Q: The target is a DUF1320 domain-containing protein from Halomonadaceae, possibly a single domain of it, and the binder is a 67-residue minibinder.

Target: MSYVDQAALVTRFGDDEIRALAPDGNGGIDAGTVQRACDDAAGEIDGRLSAAGIETPMMPVPGAVAAIAADIARYRLYDDQVSDAVKGRYDDAMRFLLGVSRGDIKLGQAATESPSSAGDVQFNTGRRVFPGGGF

Starting design: SPLYSFEEYEKVFELLEKIAKKDPQFLVLYYYLDEAGYLLKEAPDDPEVQKYYNKQMEIAEEELAKQ

Co-folded model of the target and the binder:
Amino acid sequence: MSYVDQAALVTRFGDDEIRALAPDGNGGIDAGTVQRACDDAAGEIDGRLSAAGIETPMMPVPGAVAAIAADIARYRLYDDQVSDAVKGRYDDAMRFLLGVSRGDIKLGQAATESPSSAGDVQFNTGRRVFPGGGF
Amino acid sequence: SPLYSFEEYEKVFELLEKIAKKDPQFLVLYYYLDEAGYLLKEAPDDPEVQKYYNKQMEIAEEELAKQ
């Protein structure tokens, strides 16, 4: 089981980036390459957490773990040609996992508050500006 | 409850990223806010996602104000 999938990576980082990192040769994304990166990220997370006595895979998936899985998978797609920015997010993910394994970082609060499957759309317009496009 | 704007989100997210380099308790806030932003992109009109997103923004702003 993986904490992140191709759709999540595309939403988080953009279709152009993921396609550039994992091209299928036909203008699309190589799903096999992306799946391997996602699976490798899950293995890295599970290996570090289980070594610290935490039961894995984590179910339900904490939101923080889904987010770091995305950063790790992205890093692994770059392989040897990673930018300082992408490397920095990977390093932060490693610091996070170390903090969890040491008991310095607590995960349980956010997991219990994460939204489940969607209800119907509700509109709430009290804020002045949604700056367009971002969401 | 009104949604925090994308501009407000980006400002808080960037600040959390900077502070989290020094203080690991802010890594928790950073990653939960990252997830909240992702969920809102996936389901922008879902009221449970909107509520979660606003909650994570409120928590982050409250903790940053203590700095």

How does the binder sit?

A: Every structure and outcome here is computed, not measured in an assay. The binder's second helix makes most of the contacts. Its Leu27 and Tyr31 lie against the target's Phe96, Asp34 and Glu35 pair with the target's Arg12, and Tyr38 rests beside them. From the first helix, Phe6 and Tyr9 meet the target's terminal Phe135.

Q: What happens with serine in place of Val28 and asparagine in place of Tyr32?

A: This candidate is more likely to bind, by the model, and becomes the current lead. Both sit in helix 2. Val28 leaned on the target's Ile105, whereas serine hydrogen-bonds to the Lys106 backbone. Asparagine trades tyrosine's backbone bond at target Leu107 for one at Ala64. Small polar groups may suit this accessible backbone, though the pose also shifts.

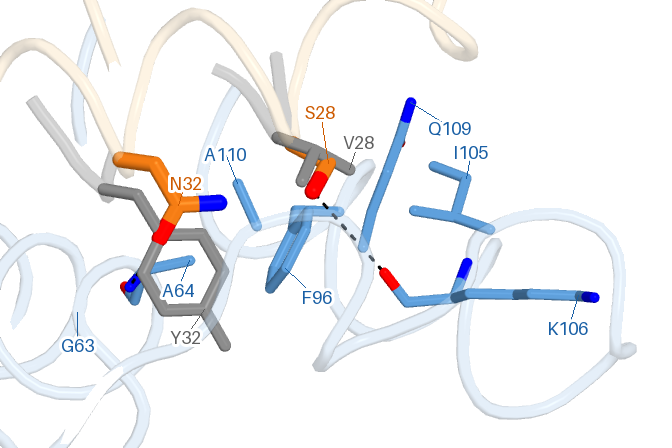
Ser28 and Asn32 (orange) and the old side chains (gray) appear near target Ala64, Ile105 and Lys106 (blue). Here and below, any dashes link polar atoms that lie close in one sampled model; a bond that most other predictions lack is treated as absent in the text.

Q: And arginine in place of Tyr30, with glutamate in place of Asp34?

A: It scores about level, so the current lead stays. On helix 2, Arg30 gains salt bridges to the target's Asp71 and Asp92 but approaches Arg89, formerly tyrosine's hydrogen-bond partner. Glu34 loses aspartate's bridges to target Arg12 and Arg89. Gains and losses may cancel.

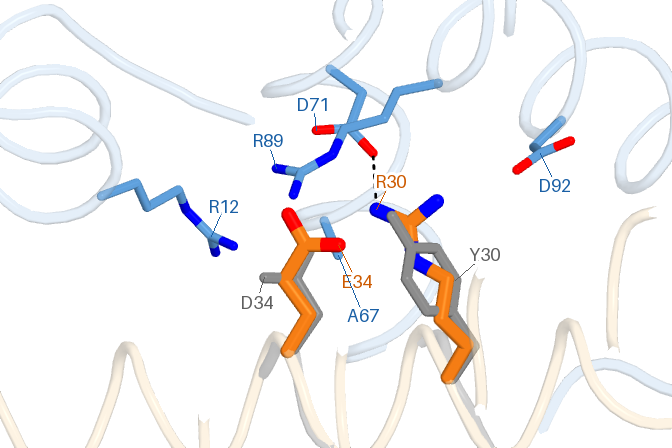
Arg30 and Glu34 near target Arg12, Asp71, Arg89 and Asp92, with the old binder overlaid on the new pose.

Q: Lysine in place of Leu27 and glycine in place of Tyr38?

A: It scores far below the current lead, with no dependable pose. Leu27 lay against the target's Arg95 and Phe96, and Tyr38 covered Ala8, Thr11 and Arg12. Lysine brings positive charge toward an arginine, while glycine removes the ring and tends to loosen helices. Either could be responsible.

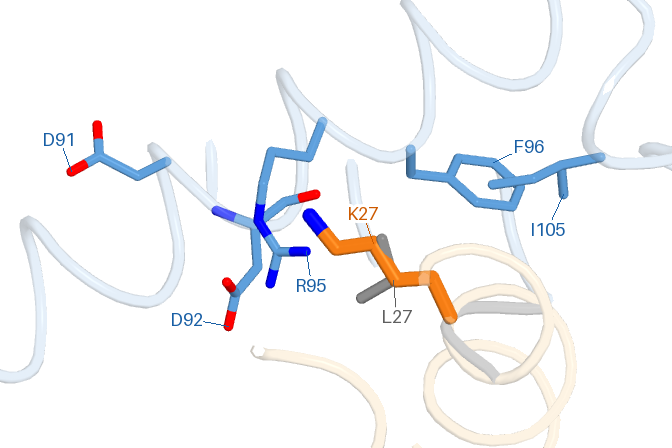
Lys27, laid onto the earlier pose, near target Arg95 and Phe96.

Q: Valine in place of Tyr31 and glutamate in place of Tyr38?

A: Binding is far less likely, by the model, and the binder's placement is uncertain. Tyr31, midway along helix 2, filled a site including the target's Ala64, Ile68 and Phe96 and hydrogen-bonded to its backbone. Valine is probably too short, and glutamate lacks Tyr38's broad packing surface.

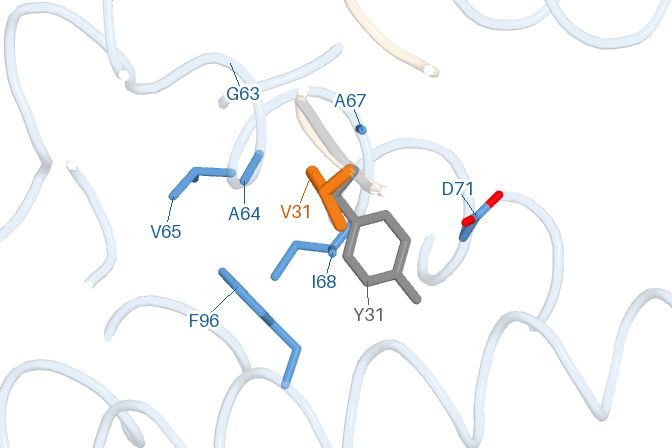
Val31, laid onto the earlier pose, near target Ala64, Ile68 and Phe96.

Q: What about valine in place of Leu27 and glutamine in place of Tyr31?

A: This scores far below the current lead and has no reliable docking. Both original residues met the target's Phe96. Valine shortens one side chain and glutamine makes the other more polar, plausibly eroding a shared hydrophobic contact.

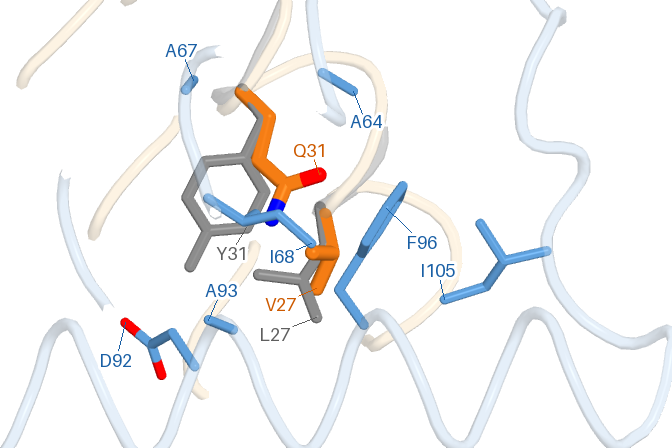
Val27 and Gln31, laid onto the earlier pose, near target Ile68 and Phe96.

Q: Isoleucine in place of Leu27 and leucine in place of Glu35?

A: The candidate is far less likely to bind, by the model, and no clear pose emerges. Isoleucine keeps position 27 hydrophobic, though it branches differently. Leucine cannot reproduce Glu35's salt bridge from helix 2 to the target's Arg12, which seems the more drastic change.

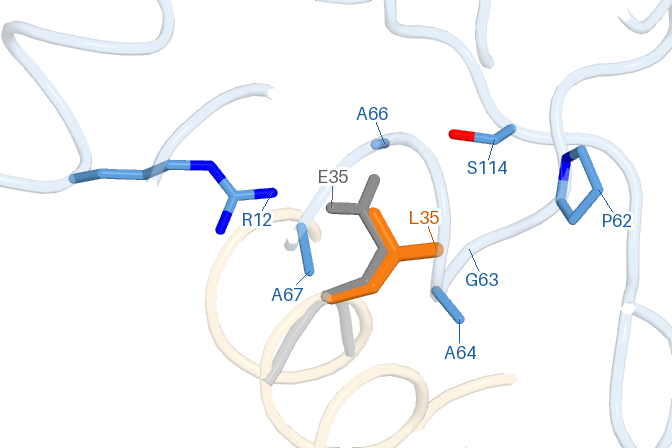
Leu35, laid onto the earlier pose, near target Arg12 and Gly63.

Q: Alanine in place of Phe26 and methionine in place of Leu40?

A: It scores above the current lead and replaces it. Neither helix 2 residue held a steady target contact in that design. Ala26 still has none, but Met40 reaches the target's Phe135, and binder Pro24 meets target Ile105 as the pose shifts. Flexible methionine may fit the ring well, although neither swap is isolated.

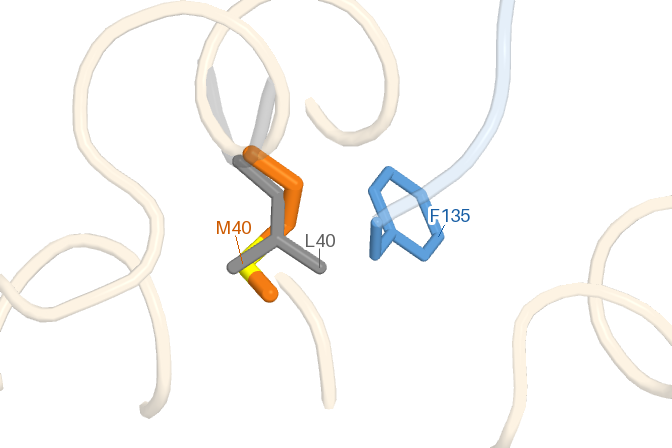
Met40 near target Phe135, with the old binder overlaid on the new pose.

Q: Phenylalanine in place of Met40 and leucine in place of Val49?

A: This falls far below the current lead. Leu49, in helix 3, newly reaches the target's Pro115, but position 40 loses Phe135, as do binder Phe6 and Tyr9. A rigid ring may disrupt the cluster around the target's tail.

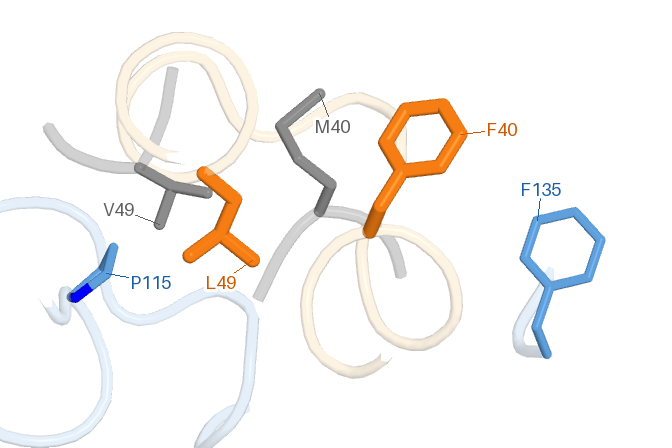
Phe40 and Leu49 near target Pro115 and Phe135.

Q: Methionine in place of Glu35 and lysine in place of Asp45?

A: By the model, binding is far less likely, and the pose is unresolved. Methionine has no charge to pair with the target's Arg12. Asp45, in the loop after helix 2, touched target Arg127, which lysine could repel.

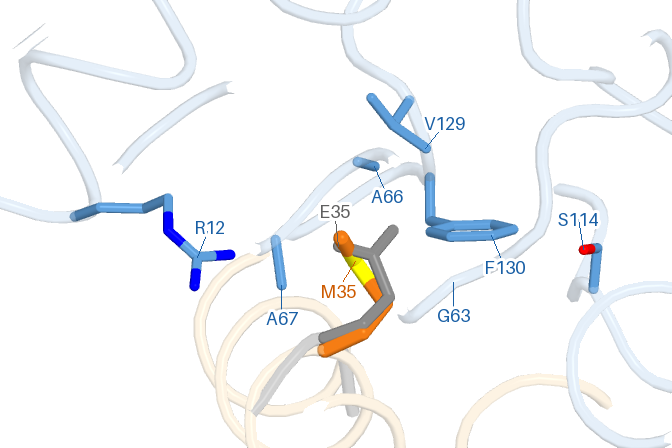
Met35 near target Arg12, Gly63 and Ser114.

Q: Threonine in place of Phe6 and isoleucine in place of Glu42?

A: It scores far below the current lead, without a trustworthy pose. Phe6 rested on the target's Gly134 and Phe135, and Glu42, ending helix 2, hydrogen-bonded to Thr11. Threonine offers less surface, and isoleucine's side chain cannot hydrogen-bond.

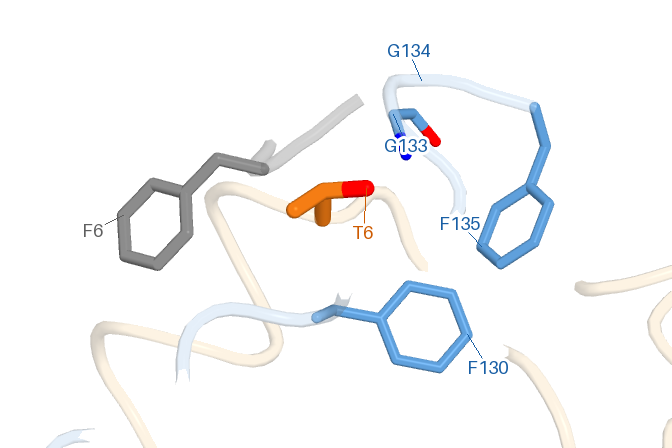
Thr6 near target Gly134 and Phe135.

Q: Leucine in place of Glu35 and glycine in place of Val49?

A: The model rates it far less likely to bind and cannot place it with confidence. Val49 had no steady target contact, though glycine could weaken helix 3. Three different partner swaps have now accompanied a hydrophobic residue at 35, all faring badly, which points to the lost bridge with target Arg12.

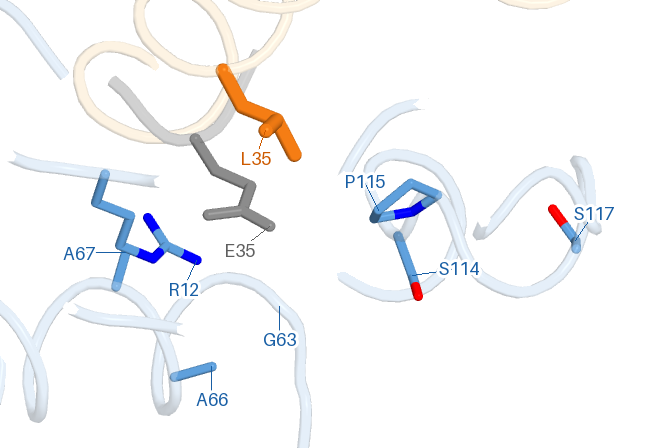
Leu35 near target Arg12, Gly63 and Ala66.

Q: Asparagine in place of Glu42 and leucine in place of Tyr52?

A: The score lands far below the current lead's. The shorter asparagine only grazes the target's Thr11, losing the hydrogen bond. In helix 3, Tyr52 brushed target Gly63 and Ala111, while leucine holds no steady contact. Glutamate's reach may matter, though the pose moves too.

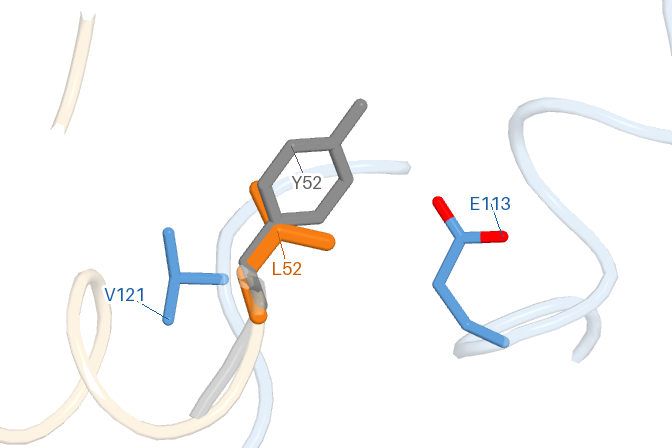
Leu52 near target Glu113 and Val121, with the old binder overlaid on the new pose.

Q: Leucine in place of Ser28 and serine in place of Asp46?

A: It is more likely to bind, by the model, and becomes the current lead. Ser28 had come to merely skim the target's Ala64, Phe96 and Ile105, whereas leucine nestles against the latter two. In the loop, Asp46 grazed target Val121 and serine has no steady contact. Better hydrophobic packing is a plausible explanation, but the swaps came together.

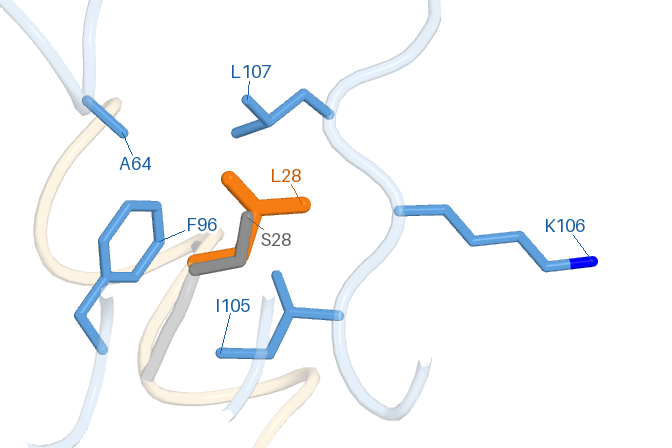
Leu28 near target Phe96 and Ile105.

Q: Phenylalanine in place of Leu27 and arginine in place of Leu28?

A: This scores far below the current lead. Phe27 adds contacts with the target's Asp92 and Ile105, while Arg28 gives up Phe96 and bonds to the Lys106 backbone. Binder Ala20 and Lys21 lose their bonds to target Arg95 and Asp92, so the bulkier pair may crowd their neighbors away.

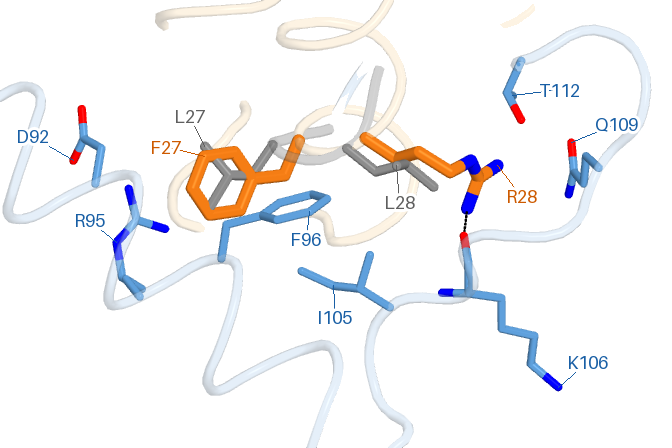
Phe27 and Arg28 near target Arg95, Phe96, Ile105 and Lys106.

Q: Methionine in place of Tyr4 and proline in place of Tyr30?

A: Binding becomes far less likely, by the model. Position 4, in the opening loop, has no steady target contact either way. Proline loses the hydrogen bond to target Arg89, and the pose shifts. Since arginine was tolerated here in another pair, proline's distortion of helix 2 seems the likelier cause.

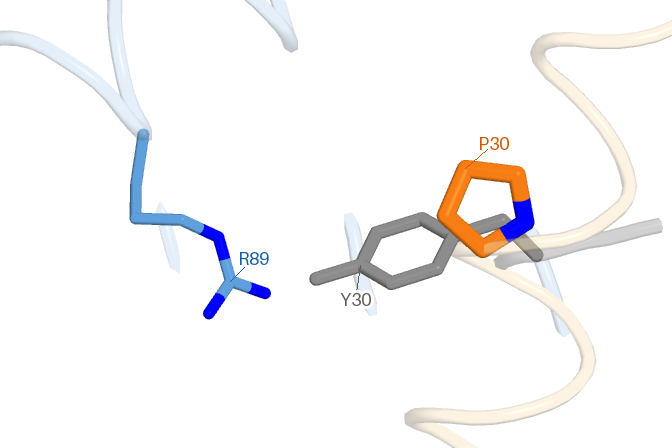
Pro30 near target Arg89.

Q: Lysine in place of Phe6 and serine in place of Ala43?

A: It scores about even, and the current lead stands. Lys6 loses the target's Gly134 and Phe135, while loop position 43 has no steady contact before or after. Phe6 thus looks dispensable, casting more suspicion on Ile42 in the earlier Thr6 candidate.

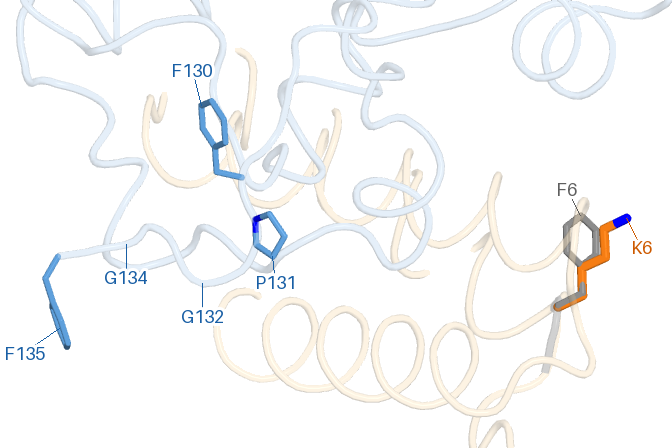
Lys6 near target Gly134 and Phe135.

Q: Which design comes out best?

A: The one carrying Ala26, Leu28, Asn32, Met40 and Ser46. It scores far above the start, with a confidently predicted interface.

Final design: SPLYSFEEYEKVFELLEKIAKKDPQALLLYYNLDEAGYLMKEAPDSPEVQKYYNKQMEIAEEELAKQ

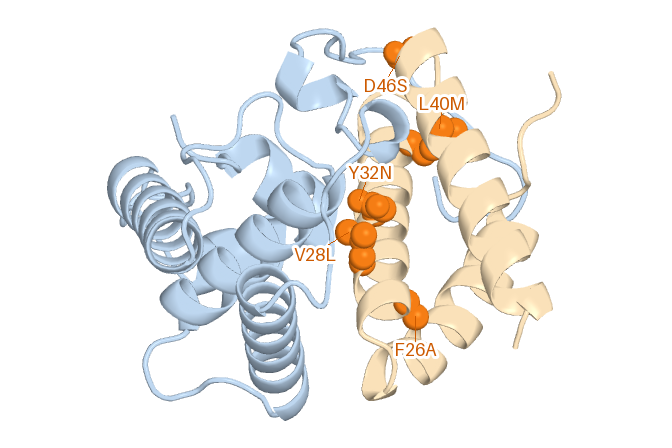
The final complex, with the target pale blue, the binder pale orange and side chains that differ from the start as orange spheres.

Q: What does this target want from a binder?

A: The predictions favor an intact second helix, with Leu27, Leu28 and Tyr31 packed around the target's Phe96, and Asn32 bonding to its Ala64 backbone. Further along, they favor acidic Glu35 facing target Arg12, aromatic Tyr38 over Ala8 and Thr11, Glu42 reaching Thr11, and flexible Met40 against Phe135. Binder positions 6 and 34 appear more forgiving.

They disfavor hydrophobic residues at 35, losing the rings at 31 or 38, positive charge or a ring at 27 and 28, phenylalanine at 40, and proline within the helix. Because every swap had a partner, these remain inferences, best supported where several candidates agree.